The binder covered a largely helical surface of bacterial holo-[acyl-carrier-protein] synthase, where aromatic side chains lay between acidic and basic residues, bordered by a short stretch of strand and a mostly polar loop. This enzyme attaches the phosphopantetheine arm to acyl carrier protein.

Target sequence: MVRGSGIDIVEIKKLDRAVKRWGDVFLKRVYTAKELAYSRSKRHPLQHLAARFAAKEAIFKALGNSPKLNFRDIEIINDVNGRPFCRIKNRKTSIALSLSHTDHYAVASAIL

Starting binder, a nanobody (VHH): EVQLVESGGGLVQAGGSLRLSCVASGIILGIFFMAWYRQPPGNERDWVATIRRGRTDYADSVKGRFTVSRDNAKNTLYLQMNSLEPEDTATYYCWDYLDGIWGQGTLVTVSS

Predicted structure:
């Protein structure tokens, strides 16, 4: 039974502008250290950062826009096969995630 | 370091209007990721509205009556409340999704 769902799309150039303008002030408020390290290890770091941003937004929507969580409380992790899942601070929550991107956009869906 | 201060609360007759302000100080990347909550007397804090990357979302109980807006130059988030009802009586708080902090709240009392 689906108890909630969310979808979000992120324009990669808009994220890039925020990163260029604010640097670590922006990045450290949105992403965990592990998320930053993972994304920076990849061939296209901005695509991975954008996908994680979209995933966090989708998760907020799936939880009903009411949770008292900040962005770093939601950590997006990829397994060795590249499949995404999330950890949410102080919650045992099973959320099905799907992520995709083009050169210009990242999209995520989250189902509770 | 980051602080949120709500103001604009007061006593208003049913059917009236009130505009709340939330002034942010400290290092904040604008007011793109914030929300309004309210706590009726003797109850839990309930979600009212969210502003996120320019998108606004509202609780069903306030749709069409409440409007969130922002002034980035003043680091201020607004809640315009119209057609107020006694059920809107509560302490209103702003919430910052990036830092996970609350303001101190401003009391709104709606008399019949």
């Amino acid at each position: 039974m689906v108890r909630g769902s969310g979808i979000d799309i992120v324009e990669i150039k808009k994220l890039d502008r925020a990163v260029k303008r604010w640097g670590d002030v922006f990045l450290k408020r949105v992403y965990t250290a592990k998320e930053l390290a993972y994304s920076r290890s990849k061939r296209h770091p901005l695509q991975h950062l954008a996908a994680r941003f979209a995933a966090k937004e989708a998760i907020f929507k799936a939880l009903g826009n009411s949770p008292k969580l900040n962005f770093r409380d939601i950590e997006i992790i990829n397994d060795v096969n590249g499949r995404p899942f999330c950890r949410i601070k102080n919650r045992k929550t099973s959320i099905a995630l799907s992520l995709s991107h083009t050169d210009h956009y990242a999209v995520a869906s989250a189902i509770l | 370091e980051v602080q949120l201060v709500e103001s604009g609360g007061g006593l208003v007759q049913a059917g009236g209007s009130l505009r709340l302000s939330c002034v942010a100080s400290g290092i904040i990347l604008g007011i793109f990721f914030m929300a309004w909550y309210r706590q009726p007397p003797g109850n839990e804090r309930d979600w009212v509205a969210t502003i996120r990357r320019g998108r606004t979302d509202y609780a069903d109980s306030v749709k069409g009556r409440f409007t969130v807006s922002r002034d980035n130059a003043k680091n201020t988030l607004y809640l315009q409340m119209n057609s107020l009802e006694p059920e809107d009586t509560a302490t209103y708080y702003c919430w910052d999704y990036l830092d996970g902090i609350w303001g101190q709240g401003t009391l709104v009392t709606v008399s019949s």

All structures and binding effects described here were computed, and only experiments could confirm them. Residues were numbered sequentially along each chain, without an antibody numbering scheme. Each variant was made from the best design so far, called the parent, and compared with it.

## Variant 1: R52Y

The CDR2 edit R52Y gave a predicted loss. In the parent, binder Arg52 lay against target Glu57 and formed a salt bridge with it, although it also sat near the like charge of target Lys61. The tyrosine variant could not be placed reliably on the target, so its contacts were unknown. A rigid, neutral ring may have been a poor substitute for a flexible, charged side chain.

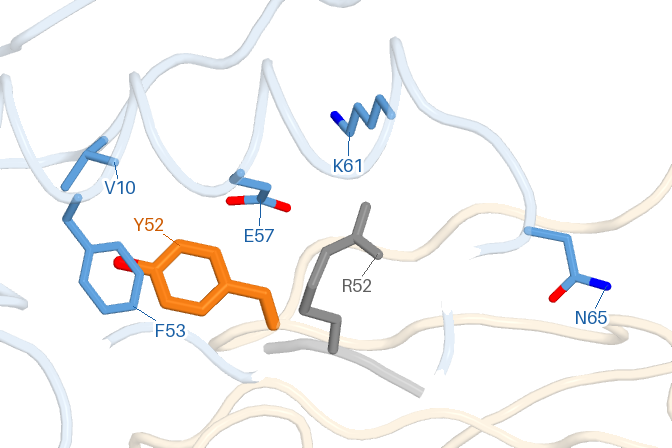
R52Y, with the old side chain in gray, the new one in orange, and target residues including Glu57, Lys61 and Asn65 in blue. Only one of the repeated predictions is pictured each time, with dashes for its possible hydrogen bonds; the description keeps to bonds found in a majority of the models.

## Variant 2: R52G

With R52G at the same position, predicted binding was reduced. Glycine removed the side chain that had reached target Glu57, and no dependable binding arrangement emerged. Any relief of repulsion from target Lys61 apparently failed to make up for what arginine had supplied, and the starting design remained the parent.

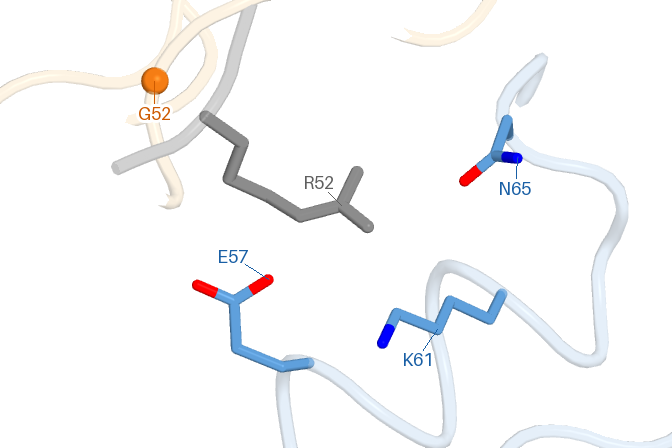
R52G, laid onto the parent's pose, beside target Glu57, Lys61 and Asn65.

## Variant 3: Y97L

Y97L, in CDR3, ranked worse than the parent. Binder Tyr97 had rested on target Phe60 and Phe71, with a hydrogen bond between its backbone and that of Phe71. Leucine could in principle keep such a bond, but the variant's placement was uncertain. The loss suggested that a broad aromatic ring suited these phenylalanines better than a smaller, branched side chain.

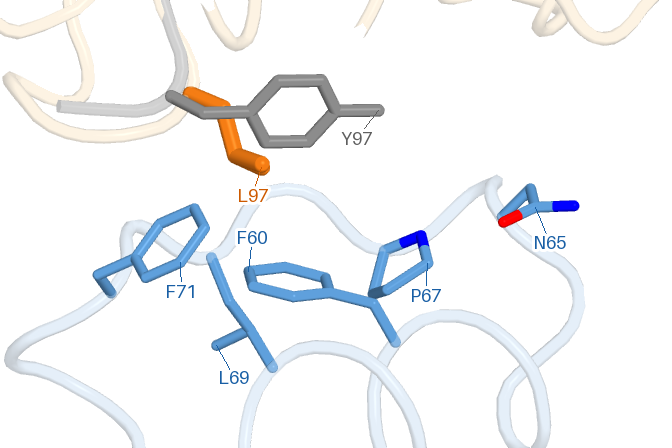
Y97L, superimposed on the parent's pose, with target Phe60, Leu69 and Phe71.

## Variant 4: W95G

The CDR3 edit W95G was predicted to be harmful. The indole of binder Trp95 had covered Lys68 and Leu69 in the target's loop, and without it the model found no convincing complex. Tryptophan offers a wide surface to leucine and to the hydrocarbon stem of lysine. Glycine probably gave up that packing and may also have loosened the base of CDR3.

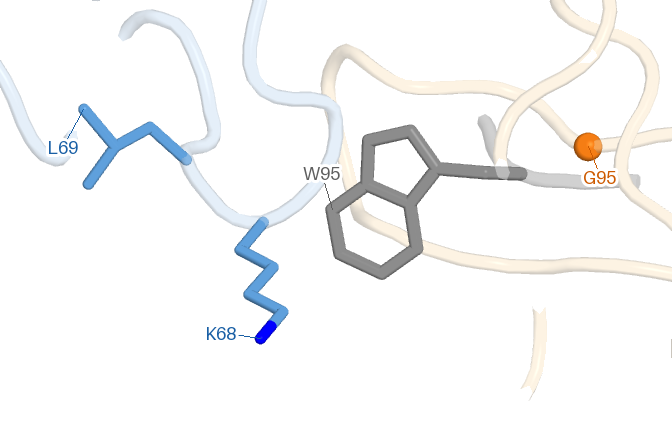
W95G next to target Lys68 and Leu69.

## Variant 5: I31L

I31L, in CDR1, produced a predicted gain and was carried forward. Neither isoleucine nor leucine at this position touched the target consistently, so direct contacts did not explain the result. Elsewhere, binder Arg52 gained packing against target Phe60. The altered branching may have adjusted how the binder's loops settled, though this remained conjecture.

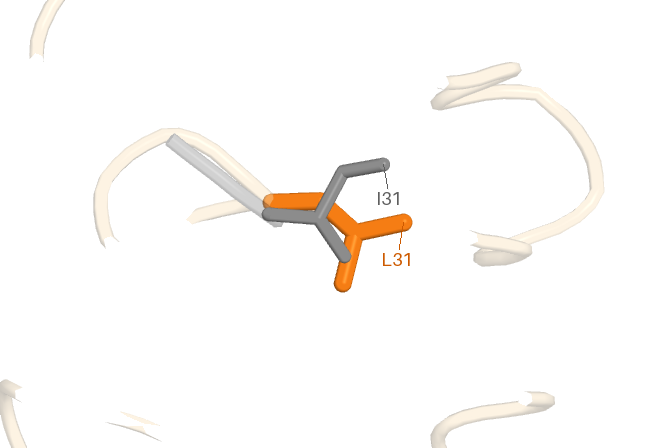
I31L, with no target residue near enough to be drawn.

## Variant 6: D99V

Introducing D99V into CDR3 caused a large predicted loss. Binder Asp99 had both packed against target Arg29 and formed a salt bridge with it, whereas the valine variant had no well-defined position on the target. Valine cannot pair with a positive charge, and the surrounding residues of this parent apparently could not compensate.

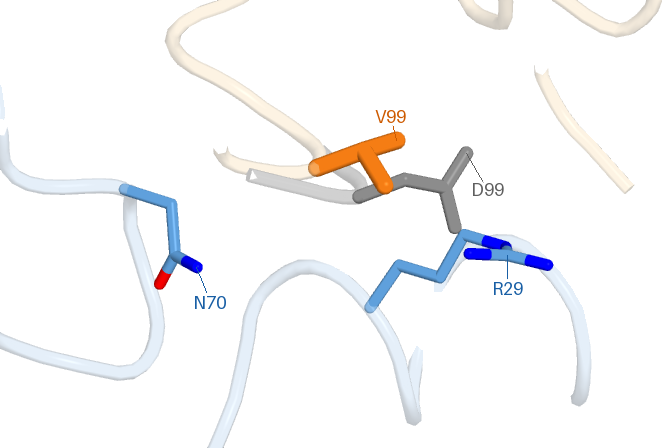
D99V near target Arg29 and Asn70.

## Variant 7: F33M

The CDR1 edit F33M ranked far worse. Binder Phe33 had nestled among target Phe26, Phe53 and Phe71, and the methionine variant could not be positioned with confidence. Since methionine is also hydrophobic, the result suggested that this site called for the flat, rigid shape of a ring as well as a nonpolar surface.

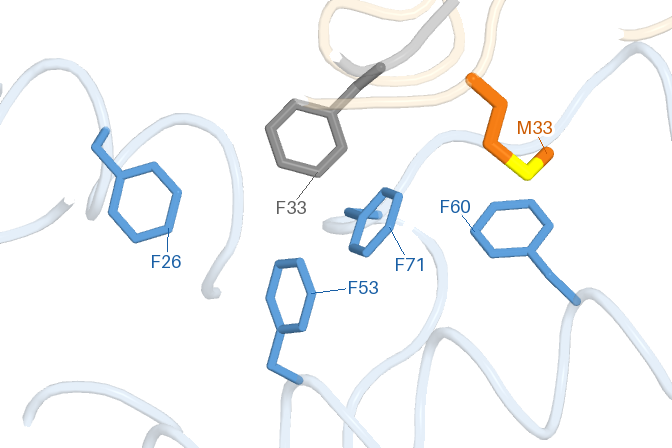
F33M among target Phe26, Phe53, Phe60 and Phe71.

## Variant 8: F33Y/L98V/D99V

Predicted binding improved with F33Y/L98V/D99V, and this variant became the parent. The binder shifted on the target. Where its Phe33 had touched only phenylalanines, Tyr33 hydrogen-bonded to target Asp8 and Glu57 while packing against Glu57, Phe60 and Phe71. A ring tipped with a hydroxyl plausibly suited this boundary between aromatic and acidic surface.

In CDR3, Leu98 had contacted target Arg29 and Phe71, and Val98 now met Phe53 and Phe71. Binder Val99 gave up the salt bridge to target Arg29 but still lay against that residue and hydrogen-bonded to it through the backbone. Meanwhile, binder Arg52 lost its packing and salt bridge with target Glu57, along with a hydrogen bond to Asn65.

No single edit could be credited with the gain. D99V had been very harmful alone, so its acceptance here showed how much an edit could depend on its companions.

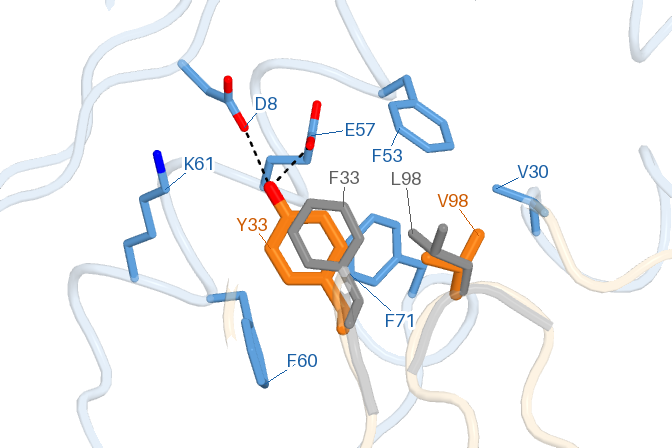
F33Y and L98V, with the old binder laid onto the new pose, near target Asp8, Phe53, Glu57, Phe60 and Phe71.

## Variant 9: R52H

R52H was far inferior to the new parent by the score. After the shift, binder Arg52 had packed against target Phe60 and hydrogen-bonded to the backbone of Phe60 and Gly64. No trustworthy complex was obtained with histidine. Being shorter and mostly neutral, it may have been unable to reach the same backbone groups, with nothing else changed to offset the loss.

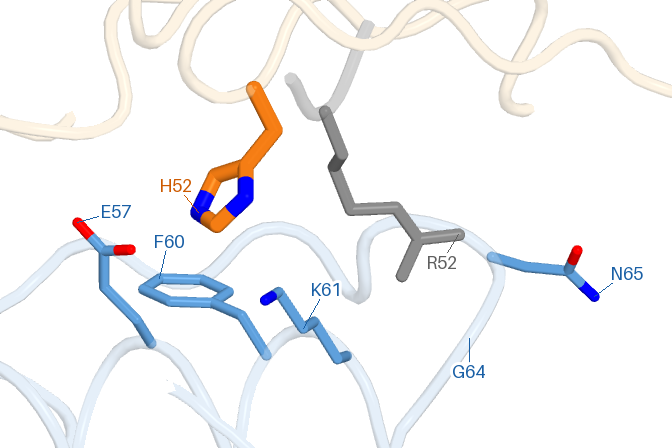
R52H alongside target Glu57, Phe60, Gly64 and Asn65.

## Variant 10: G26L/I28T/L29Y

The CDR1 combination G26L/I28T/L29Y sharply reduced predicted binding. In the parent, Gly26 had only grazed target Trp22, Ile28 had made no lasting contact, and Leu29 had leaned on target Phe26. The variant's binding geometry was unresolved. Added bulk at positions 26 and 29 and added polarity at 28 could each have disturbed the loop, and this comparison could not separate them.

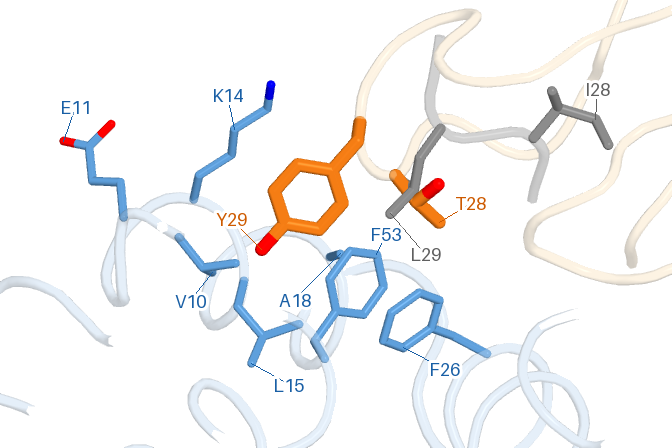
L29Y and I28T with target residues including Lys14, Leu15, Phe26 and Phe53.

## Variant 11: G26L/L29Y/R52H

G26L/L29Y/R52H left predicted binding essentially unchanged, and the parent was retained. Binder Leu26 packed against target Trp22, which glycine had merely brushed. Tyr29 lay against target Lys14 and Phe53, whereas leucine had met Phe26. His52 hydrogen-bonded to target Glu57 in place of arginine's contacts with Phe60 and Gly64, and binder Arg53 gained a hydrogen bond to the backbone of target Ile9.

The CDR1 edits together thus offset the large penalty of R52H alone. The new contacts seemed to be worth about as much as those they replaced.

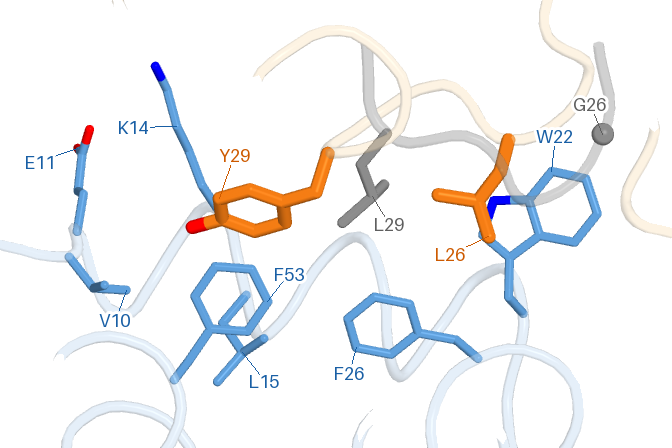
L29Y and G26L beside target Lys14, Trp22, Phe26 and Phe53.

## Variant 12: L29Y

On its own, L29Y brought a large predicted loss. It removed the leucine that had touched target Phe26, and the model no longer settled on a clear arrangement. The larger, more polar tyrosine had been tolerated alongside G26L and R52H, so its fit probably depended on adjustments elsewhere in the interface.

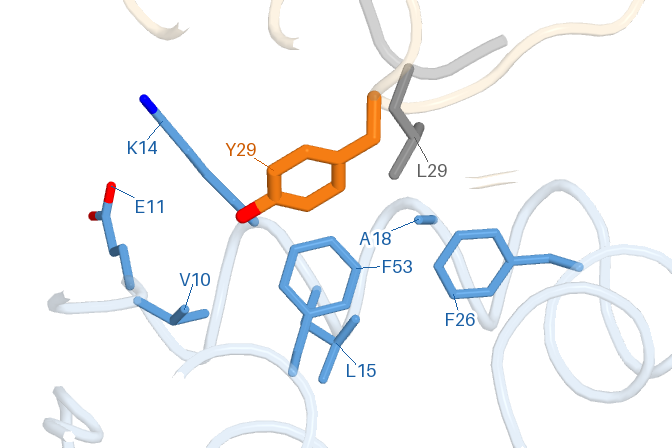
L29Y near target Lys14, Leu15, Ala18, Phe26 and Phe53.

## Variant 13: I28T/L29Y/R52H

The variant I28T/L29Y/R52H ranked far below the parent. Binder Ile28 had lacked a stable partner, but Leu29 had engaged target Phe26, and Arg52 had engaged Phe60 and Gly64. The prediction was too uncertain to show what replaced these contacts. L29Y/R52H had been harmless when accompanied by G26L, which pointed to the missing Leu26, the added Thr28, or both.

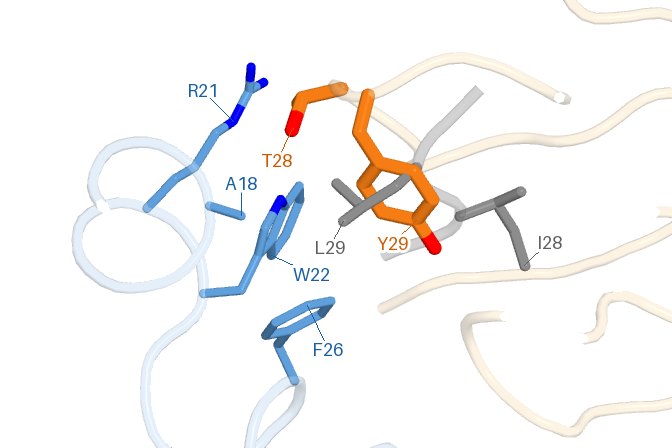
L29Y and I28T, laid onto the parent's pose, with target Ala18, Arg21, Trp22 and Phe26.

## Variant 14: L29G/Y33G/Y97P

L29G/Y33G/Y97P was predicted to be very harmful, and it yielded no credible docked structure. The glycines removed the side chain that had met target Phe26 and the tyrosine that had linked target Asp8 and Glu57 with Phe60 and Phe71. Proline at binder position 97 removed the ring lying on target Phe60 and, lacking an amide hydrogen, may have disrupted the backbone pairing with Phe71. Any of these changes could have contributed.

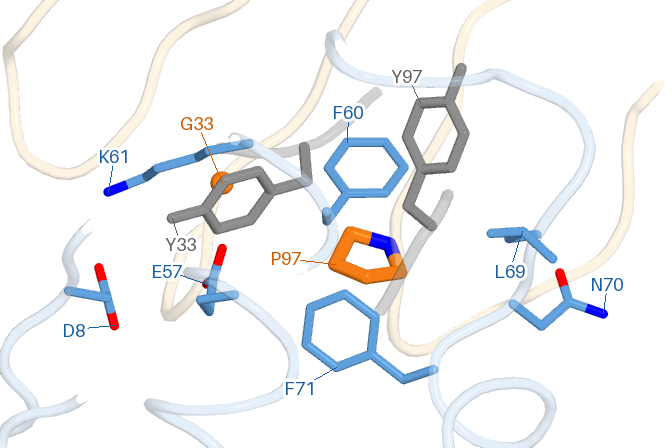
Y97P and Y33G with target residues including Asp8, Glu57, Phe60 and Phe71.

## Variant 15: G26L/I28T/R52H

By the score, G26L/I28T/R52H was inferior to the parent. The binder adopted a different pose, in which His52 hydrogen-bonded to target Glu57 and packed against Phe60 and Phe71, without arginine's bonds to the target backbone. Neither Leu26 nor Thr28 held a consistent contact, so a larger residue at position 26 did not guarantee packing against target Trp22. Each variant containing I28T had ranked worse than the parent, but none isolated that edit.

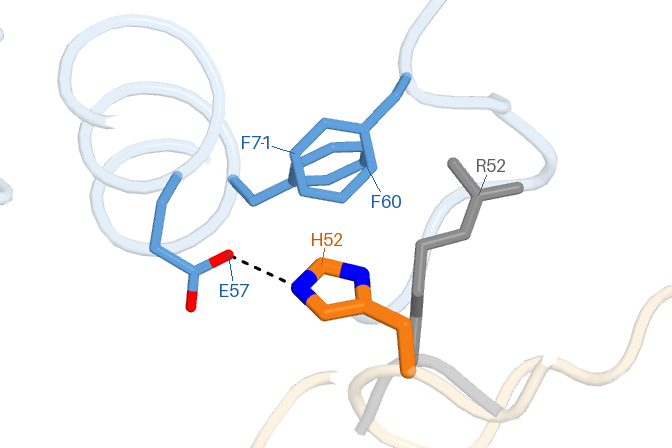
R52H, with the old binder laid onto the new pose, beside target Glu57, Phe60 and Phe71.

## Variant 16: R53D

A large predicted loss followed the CDR2 edit R53D. Binder Arg53 had formed a salt bridge with target Glu57, and in the starting design with Asp8 as well. The variant could not be located reliably on the target, but reversing the charge would be expected to replace attraction to this acidic patch with repulsion.

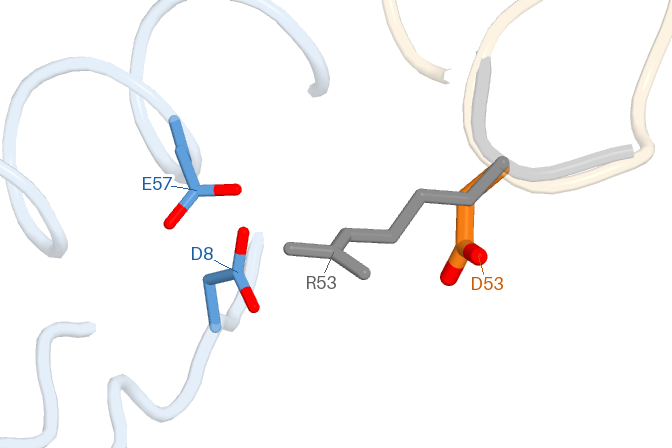
R53D, superimposed on the parent's pose, near target Asp8 and Glu57.

## Variant 17: Y33N/D57F/V99P

With Y33N/D57F/V99P, predicted binding was greatly reduced, and the new contacts could not be established. Asparagine at binder position 33 could still form hydrogen bonds, but it lacked tyrosine's reach toward target Asp8 and Glu57 and its ring for Phe60 and Phe71. Binder Asp57, in CDR2, had rested against target Asn65, a polar neighbour perhaps ill suited to phenylalanine. Proline may have distorted the backbone through which binder Val99 had bonded to target Arg29. The separate costs remained unknown.

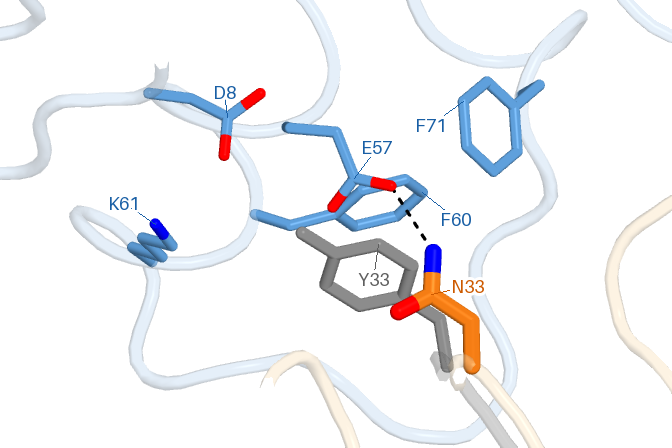
Y33N among target Asp8, Glu57, Phe60, Lys61 and Phe71.

## Variant 18: R53H

R53H ranked far worse than the parent. The arginine that had paired with target Glu57 was again removed, and the binding mode again became uncertain. Histidine introduces no negative charge, so repulsion alone could not account for both results at this position. The likelier common cause was the loss of a long, positively charged side chain.

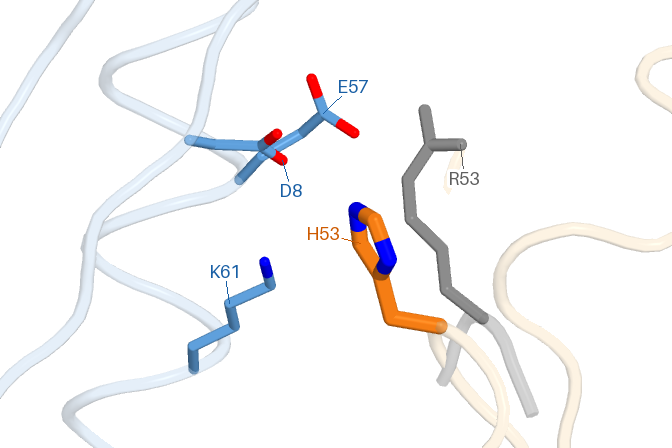
R53H, laid onto the parent's pose, with target Asp8, Glu57 and Lys61.

## Variant 19: G26M

The CDR1 edit G26M gave a predicted gain and was kept. Whereas glycine had scarcely reached target Trp22, methionine packed against Trp22, Val25 and Phe26. Further packing appeared between binder Val2 and target Arg29, binder Ile28 and target Phe53, and binder Leu29 and target Lys14. A flexible, nonpolar side chain probably adapted well to this hydrophobic helical patch and helped seat the neighbouring residues.

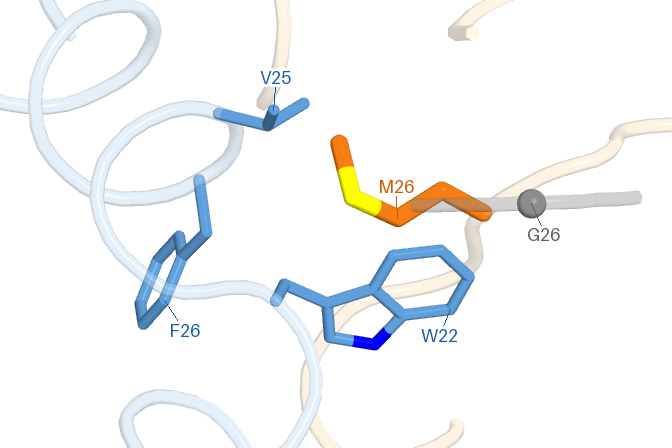
G26M beside target Trp22, Val25 and Phe26.

## The resulting design and what the target favored

The best design combined G26M/I31L/F33Y/L98V/V99 substitutions, the last arising from D99V. It ranked far better than the starting nanobody, and its interface was predicted with confidence.

Final sequence: EVQLVESGGGLVQAGGSLRLSCVASMIILGLFYMAWYRQPPGNERDWVATIRRGRTDYADSVKGRFTVSRDNAKNTLYLQMNSLEPEDTATYYCWDYVVGIWGQGTLVTVSS

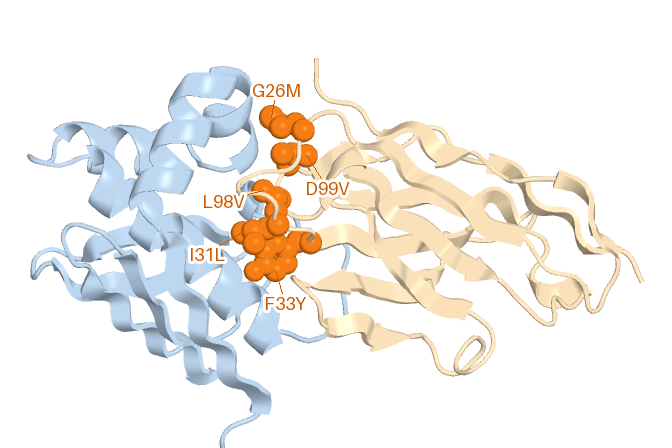
The whole final complex, with the target in pale blue, the binder in pale orange, and side chains that differ from the start as orange spheres.

At the centre of the interface, the predictions favored aromatic residues at binder positions 33 and 97, against target Phe60 and Phe71. Tyr33 also offered a hydrogen bond to target Glu57, while Tyr97 paired its backbone with that of Phe71. A large ring was preferred at position 95, where tryptophan covered the target loop from Lys68 to Asn70. In the company of Tyr33, valines served at positions 98 and 99, the former against target Phe53 and Phe71 and the latter against Arg29.

In CDR2, the predictions favored long, positively charged side chains. Binder Arg53 paired with target Asp8 and Glu57, and Arg52 reached Phe60 and Asn65. In CDR1, they favored nonpolar ones: methionine at 26 for the patch around target Trp22, isoleucine at 28 and leucine at 29 near target Phe53, and leucine at 31, whose benefit appeared indirect.

The predictions argued against removing the central rings, replacing Arg53 with a shorter neutral or acidic residue, or making L29Y, R52H or D99V in isolation. Each of those last three edits was tolerated only in a particular combination, so its predicted value depended on the rest of the binder.